The target was the bacterial UPF0102 protein DCZ32_02585.

Target sequence: MSAKAKAGIAADMNRMQTGRLGEQLAEEFLCKKGMQIIGRRFRVRGGEIDLVAKDGDEIVFVEVKTRRGNAFGYPEQSVDSRKLLRMDIAAQQFFIQHEDISNAKFRFDIVAVELSDKGANILHIDGFCL

Starting binder sequence: MRRLFRIFRRFLREGQDPLEAVEELREAGFVKSEEEAERYRRALEAMREAAETGSMSGRALEGLPPEVVSLIISAILEFLAER

This is the structural model for those sequences.
Amino acid sequence: MSAKAKAGIAADMNRMQTGRLGEQLAEEFLCKKGMQIIGRRFRVRGGEIDLVAKDGDEIVFVEVKTRRGNAFGYPEQSVDSRKLLRMDIAAQQFFIQHEDISNAKFRFDIVAVELSDKGANILHIDGFCL
Amino acid sequence: MRRLFRIFRRFLREGQDPLEAVEELREAGFVKSEEEAERYRRALEAMREAAETGSMSGRALEGLPPEVVSLIISAILEFLAER
Repeated sequence: MSAKAKAGIAADMNRMQTGRLGEQLAEEFLCKKGMQIIGRRFRVRGGEIDLVAKDGDEIVFVEVKTRRGNAFGYPEQSVDSRKLLRMDIAAQQFFIQHEDISNAKFRFDIVAVELSDKGANILHIDGFCL
Repeated sequence: MRRLFRIFRRFLREGQDPLEAVEELREAGFVKSEEEAERYRRALEAMREAAETGSMSGRALEGLPPEVVSLIISAILEFLAER
């Protein structure tokens, strides 16, 4: 299926399918920047992280925000304090489960993905916090 | 918020001086103090970096309301889509 046809299908996708495509594109983007994906959809009680990556020796916990279109109805690209708390809870549990890297430096990043008929555009925000 | 988005869009499209964009924000009522002016100037510089590289530091967005951050992200994504 061509990239153009794929973008057209994305315009018809439901919210869950849109989120999955956005996460896949974010993963590919981060890999091209030299990061290694070491976790996906890490979920614990009270928390979740969309992607976990390694950037050199630093562990990067990534929130992926995906949307379709570019009209003025676009408010969901920010991360609020409740989401950061949920990410922090999951990050702590991730380190508990991965003792070999429990002392690693870490950060929280956002990857914003915009899907359109012509493909995807990606913005990477490193070190995001409230 | 439509006016704010248009100011961000013009800033990116025209390569405007960040200080000029801050004055537009002040005249439009979005900047009411020197502290806010500094927050917007920092964000505008980061927006230009993101428009060139696809990345920006999240620290450049500290202190801005979430709805403003959303508009900044949207303006950058729109600019990237158009080049």

All structures and binding outcomes here are computed predictions, with no measured affinities behind them.

## Round 1

The p.Leu71Asn variant was predicted to bind about as well as the starting design, which remained the parent sequence. In binder helix 4, leucine had rested against target Tyr74, whereas the polar asparagine lay against neighbouring Pro75. Binder Ser70 gained a hydrogen bond to the backbone of target Ser78, perhaps compensating.

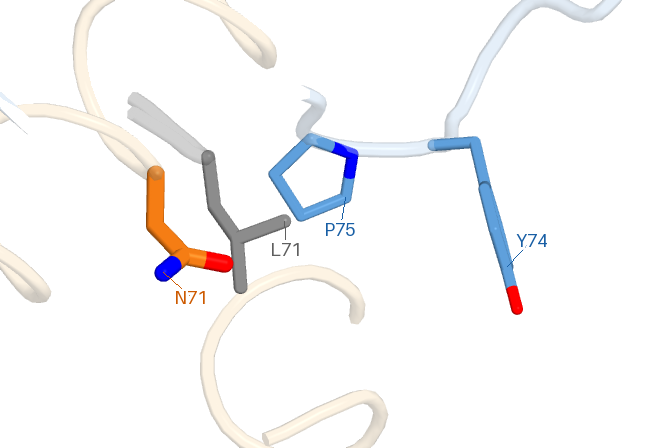
p.Leu71Asn beside target Tyr74 and Pro75, with the old side chain gray, the new one orange and target residues blue. These views use one predicted model apiece and draw its polar contacts as dashes; the text goes by what most predictions agree on, which may be fewer bonds.

## Round 2

The p.Met56Phe + p.Gly58Pro + p.Ile73Ala mutant looked like a large step backward in the predictions and could not be placed reliably on the target. In the parent sequence, strand residue Met56 and loop residue Gly58 made backbone hydrogen bonds along target His124 and Asp126, while Ile73 in helix 4 covered target Leu123 and Ile125. Proline cannot donate a backbone hydrogen bond and alanine offers little packing, but no single substitution could be blamed.

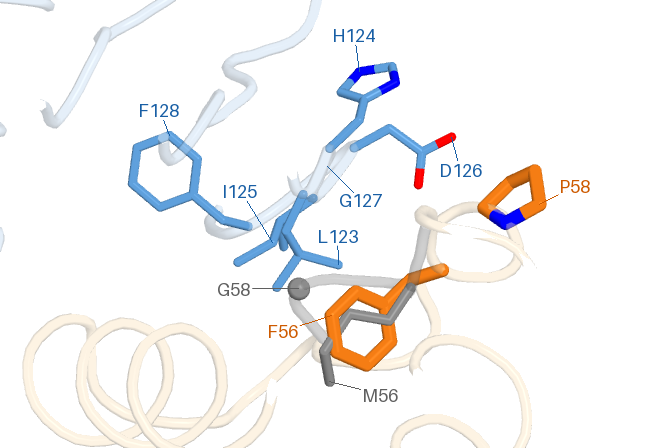
p.Met56Phe and p.Gly58Pro beside target Leu123 through Phe128.

## Round 3

With p.Arg9Asn, predicted binding was essentially unchanged, and the parent sequence stayed. Neither side chain at this helix 1 position held a lasting target contact, although binder Leu71 slipped off target Tyr74.

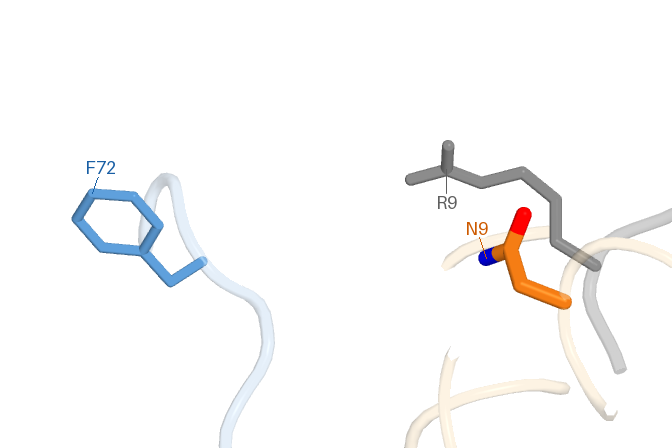
p.Arg9Asn shown with target Phe72.

## Round 4

Making p.Arg59Gln left modelled binding about the same, and it was not kept. Both versions of this loop residue only grazed target Gly127, so the charge apparently mattered little. Binder Leu71 again lost target Tyr74.

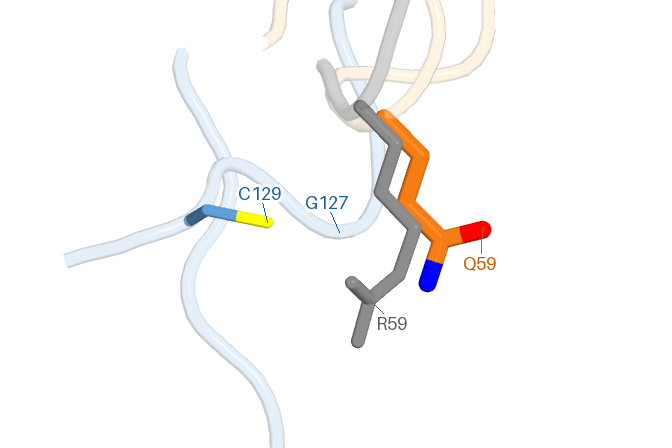
p.Arg59Gln near target Gly127 and Cys129.

## Round 5

For p.Arg2Trp + p.Ala50Met + p.Ser55Tyr, the predicted verdict was a greatly impaired binder, which was discarded. Trp2 in helix 1 reached target Gly73 and Tyr74, and Met50 in helix 3 settled on target Leu123 and Ile125. Binder position 55, on the strand, traded a hydrogen bond to target Lys33 for one to Asp126. These mostly added contacts did not explain the decline.

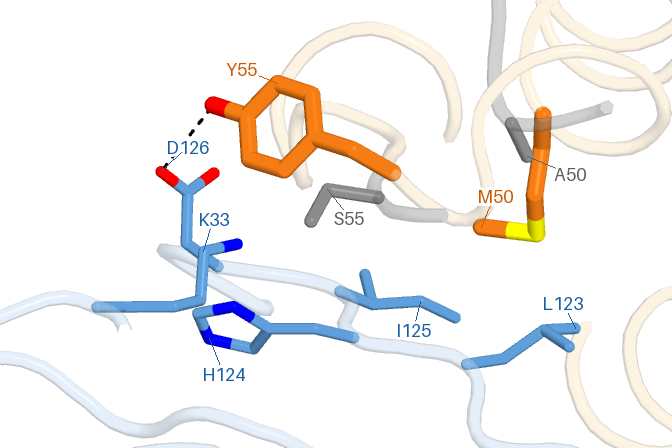
p.Ser55Tyr and p.Ala50Met with target Lys33 and Leu123 through Asp126.

## Round 6

The p.Met56Lys mutant looked far worse in the model and was dropped. Lysine kept the backbone hydrogen bond to target His124 and still lay on Ile125, but lost the backbone bond to Asp126. A charged group probably suited this hydrophobic spot poorly and loosened the strand pairing.

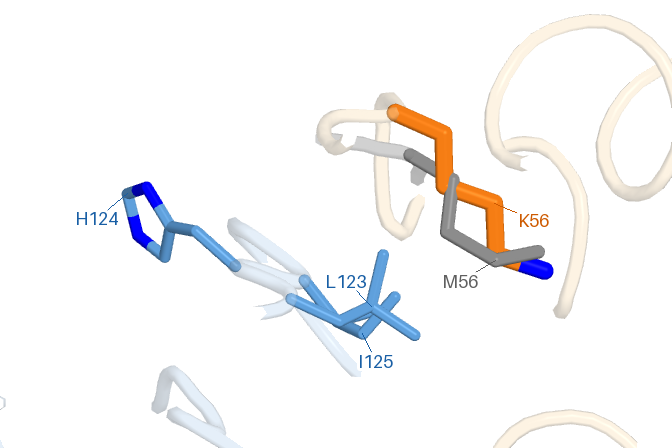
p.Met56Lys against target Leu123, His124 and Ile125.

## Round 7

Giving the binder p.Ala81Lys brought no appreciable change in predicted binding, so the parent sequence stood. Near the end of helix 4, alanine had brushed target Asn121. Lysine also skimmed target Gly69 and Glu114 but formed no salt bridge.

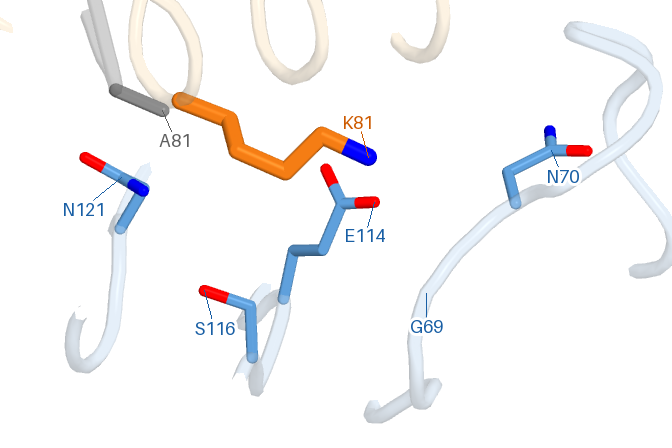
p.Ala81Lys near target Gly69, Glu114 and Asn121.

## Round 8

When p.Arg9Glu + p.Ser55Glu + p.Glu78Asp was made, predicted binding improved, and this became the parent sequence. Binder Glu55 replaced serine's hydrogen bond to target Lys33 with a salt bridge, and both packed against and hydrogen-bonded to target His124. In helix 4, Asp78 formed a salt bridge with target Arg67, whereas the longer glutamate had only grazed Glu114. Binder Glu9 stayed clear of the target.

Elsewhere, binder Phe5, Pro66 and Ser70 picked up target Pro75, Val79 and Ser78, respectively, while Leu77 left target Asn121. Pairing acids with the target's basic residues plausibly helped, though the individual contributions were not separated.

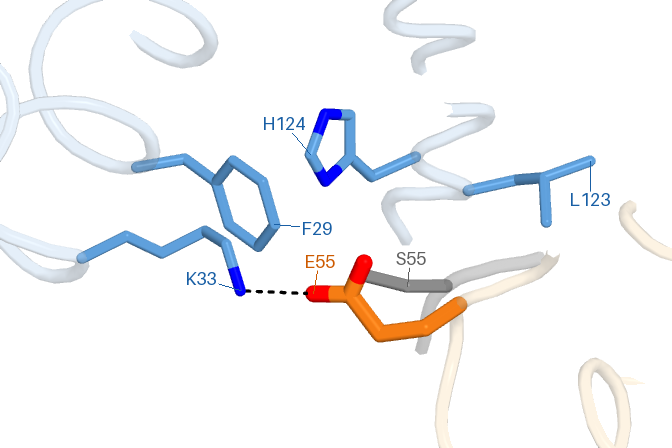
p.Ser55Glu with target Phe29, Lys33, Leu123 and His124.

## Round 9

The p.Phe5Met variant was computed to be an equivalent binder and was not adopted. Phenylalanine in helix 1 had lain on target Pro75, while methionine found no stable partner. Binder Arg2, Pro66 and Ser70 also lost contacts, suggesting that this group of interactions was dispensable here.

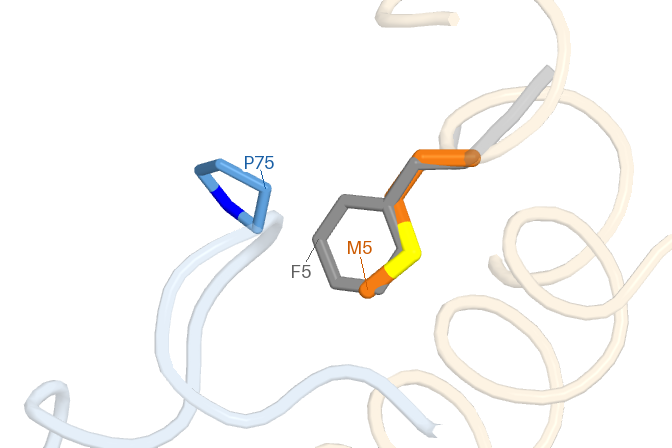
p.Phe5Met beside target Pro75.

## Round 10

The p.Arg2Trp + p.Glu55Arg + p.Met56Asp mutant looked like a major setback in the predictions and was rejected. Binder Trp2 added target Gly73 to the existing Tyr74 contact, but Arg55 lost the links to target Lys33 and His124. Asp56 gave up methionine's packing on target Leu123 and Ile125, along with its backbone hydrogen bonds. The disrupted strand was the likeliest cause.

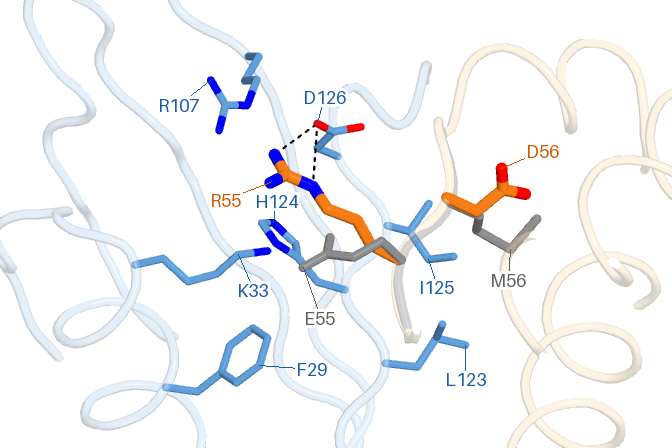
p.Met56Asp and p.Glu55Arg with target Lys33 and Leu123 through Asp126.

## Round 11

Taking on p.Phe5Ile + p.Leu61Phe + p.Glu67Asp cost the binder predicted affinity, and the parent sequence was retained. Loop residue Phe61 added target Phe128 to leucine's contact with Ile125. However, binder Ile5 left target Pro75, and Asp67 in helix 4 lost a faint touch on target Val79. Much the same contacts had vanished harmlessly in round 9, so the cause remained unclear.

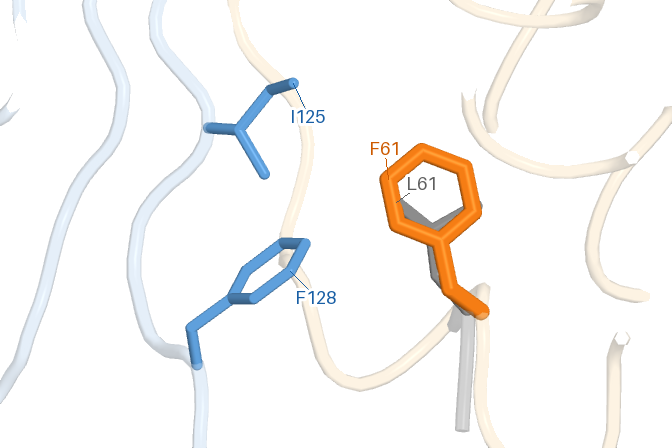
p.Leu61Phe against target Ile125 and Phe128.

## Round 12

With p.Ile76Trp in place, modelled binding was severely compromised, and the variant was set aside. Isoleucine in helix 4 had sat on target Leu123. Tryptophan also reached Ile122, but binder Met56 came off target Ile125, suggesting that the bulky ring disturbed the packing beside the strand.

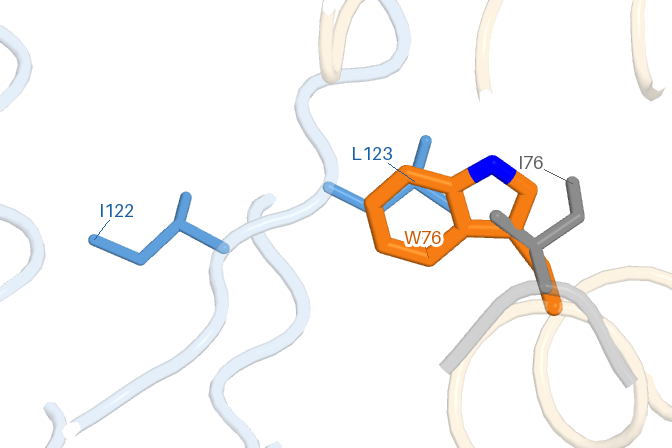
p.Ile76Trp against target Ile122 and Leu123.

## Round 13

For p.Arg2Tyr + p.Ser70Leu + p.Asp78Glu, the computed verdict was a much weaker binder, which went no further. Binder Tyr2 kept the contact with target Tyr74. In helix 4, Leu70 packed against target Lys65 and Val79 but lacked serine's hydroxyl, and the hydrogen bonds to the backbone of target Ser78 and Val79 disappeared. Binder Glu78 lost the salt bridge to target Arg67. Either polar loss could have contributed.

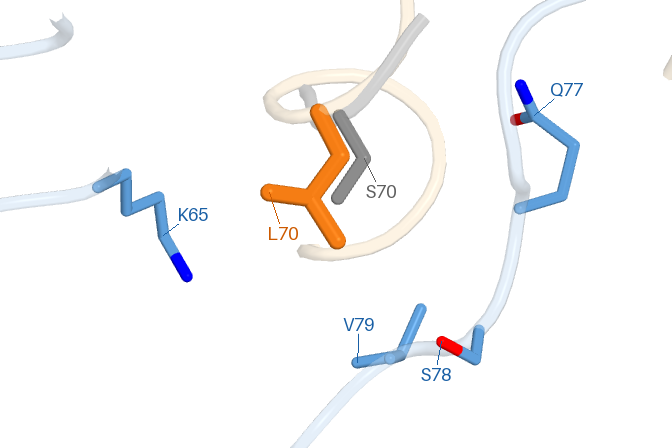
p.Ser70Leu with target Lys65, Gln77, Ser78 and Val79.

## Round 14

The p.Pro66Leu mutant looked like an improvement in the predictions and became the parent sequence. Early in binder helix 4, proline had packed only against target Val79. Leucine kept that contact and extended across Asp80, Ser81 and Leu84. The longer nonpolar side chain probably helped by burying more of this surface.

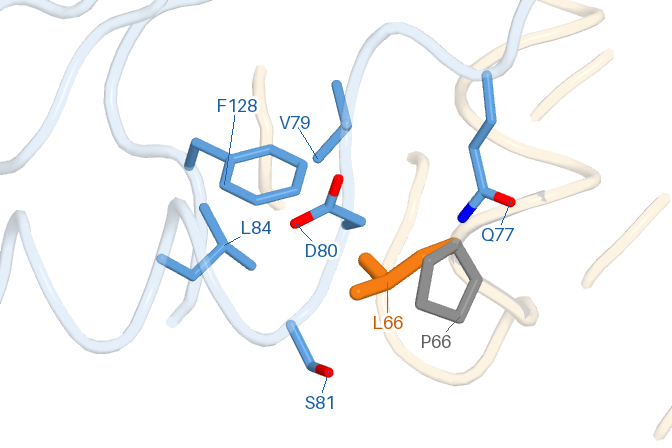
p.Pro66Leu with target Val79, Asp80, Ser81 and Leu84.

## Round 15

Introducing p.Glu55Lys + p.Arg59Tyr + p.Leu61Gln led to a large loss of predicted binding, and none was kept. Binder Lys55 formed a salt bridge with target Asp126 but put its positive charge close to target Lys33. Binder Tyr59 gained a backbone hydrogen bond to target Gly127 and packed on Gly127 and Cys129, while polar Gln61 abandoned target Ile125 and Phe128. Repulsion and lost hydrophobic cover may have outweighed the gains.

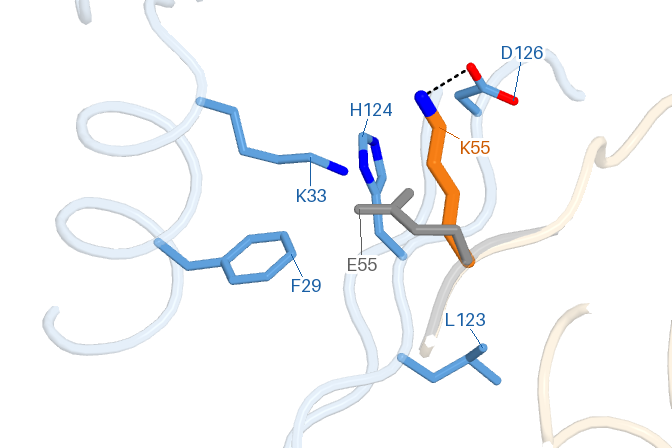
p.Glu55Lys with target Lys33, His124 and Asp126.

## Round 16

When p.Leu77Arg was made, expected binding was compromised, so the parent sequence stayed. Leucine in helix 4 had nestled against target Arg67, Ala112 and Glu114. Arginine made a salt bridge with Glu114 and hydrogen bonds to the backbone of target Lys65 and Val113, but sat near the like charge of Arg67. Binder Leu61 and Ile73 also lost hydrophobic contacts. The new polar bonds apparently did not repay these costs.

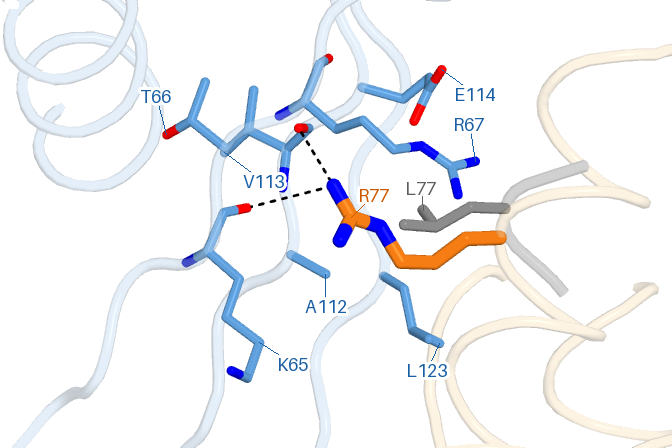
p.Leu77Arg among target Lys65, Arg67, Ala112, Val113 and Glu114.

## Round 17

The p.Glu55Tyr variant was predicted to be an equivalent binder and was not carried forward. Tyrosine lost the salt bridge to target Lys33 and the hydrogen bond to His124, but packed on His124 and Asp126 and hydrogen-bonded to the latter. Binder Leu66 also reached target Phe128. The salt bridge thus seemed replaceable, and tyrosine alone seemed unlikely to explain round 5.

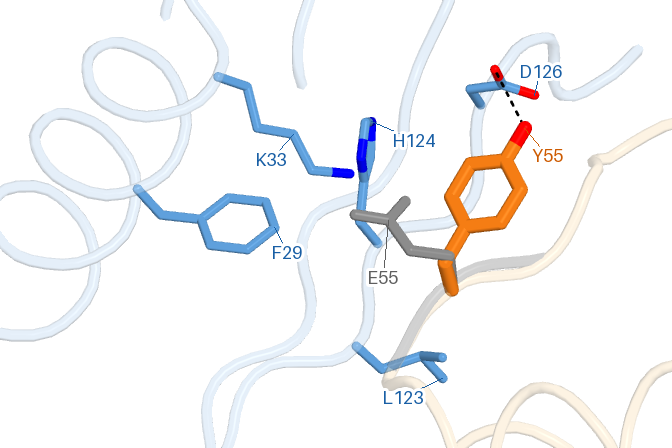
p.Glu55Tyr with target Lys33, His124 and Asp126.

## Round 18

The p.Ser57Asp mutant looked like a wash in the model, leaving the parent sequence in place. On the binder strand, serine had only skimmed target Ile125 and Asp126, and aspartate only Asp126. The like charges presumably met too loosely to matter.

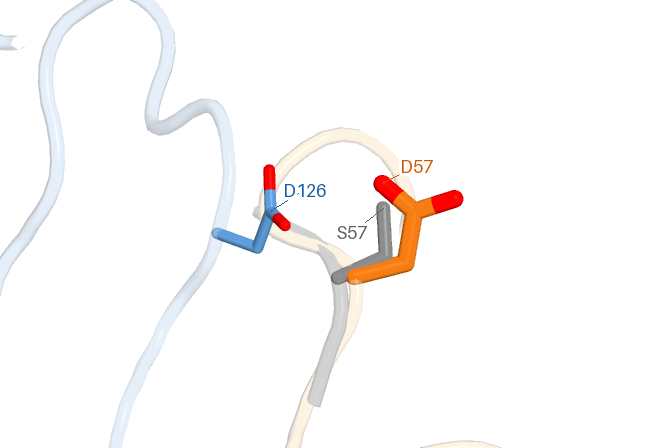
p.Ser57Asp near target Asp126.

## Round 19

With p.Glu62Pro + p.Leu66Pro + p.Asp78Glu, predicted binding fell sharply, and the variant was dropped. Loop residue Pro62 kept glutamate's contact with target Cys129. Binder Pro66 held target Asp80 but lost Val79, Ser81 and Leu84, and binder Glu78 again failed to pair with target Arg67. Undoing substitutions from rounds 8 and 14 probably drove the loss, though a cost from Pro62 could not be excluded.

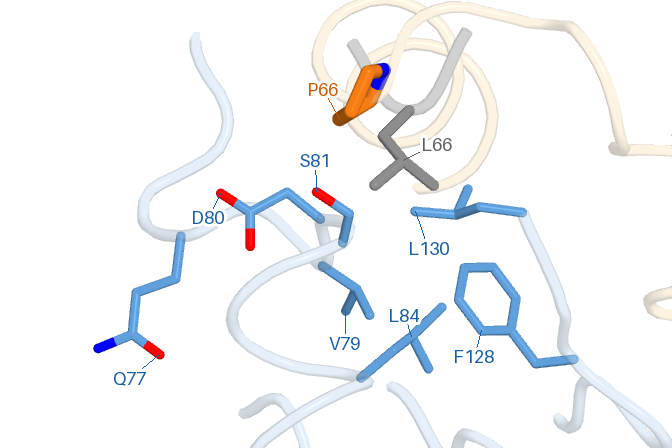
p.Leu66Pro with target Val79, Asp80, Ser81 and Leu84.

## Final design and what the target favored

The best design came from round 14 and carried p.Arg9Glu + p.Ser55Glu + p.Pro66Leu + p.Glu78Asp. It was predicted to bind far better than the starting design, through a confidently modelled interface.

Final binder sequence: MRRLFRIFERFLREGQDPLEAVEELREAGFVKSEEEAERYRRALEAMREAAETGEMSGRALEGLPLEVVSLIISAILDFLAER

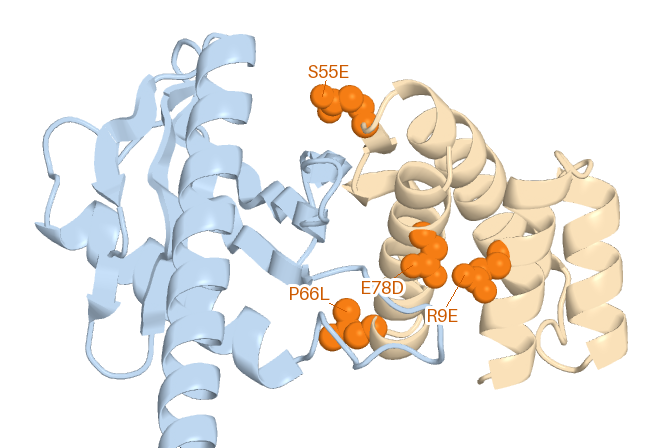
The final complex, with the target pale blue, the binder pale orange and side chains that differ from the start as orange spheres.

The predictions favored a binder that paired its Gly54, Met56 and Gly58 backbone with target His124 and Asp126. Beside that pairing, they favored nonpolar side chains of moderate size: Met56, Leu61, Ile73 and Ile76 over target Leu123, Ile125 and Phe128. Leucine suited binder position 66, spanning target Val79 to Leu84, and position 77, against target Ala112.

Among polar contacts, the favored design had Asp78 facing target Arg67 and Ser70 bonding to the target backbone, though neither was tested alone. Binder position 55 accepted glutamate or tyrosine, and positions 5, 9, 57, 59, 71 and 81 each tolerated a substitution.

The predictions argued against charge at binder position 56, tryptophan at 76, arginine at 77 and, less certainly, basic residues at 55 near target Lys33. Extra contacts rarely helped when the existing strand pairing or hydrophobic packing was disturbed.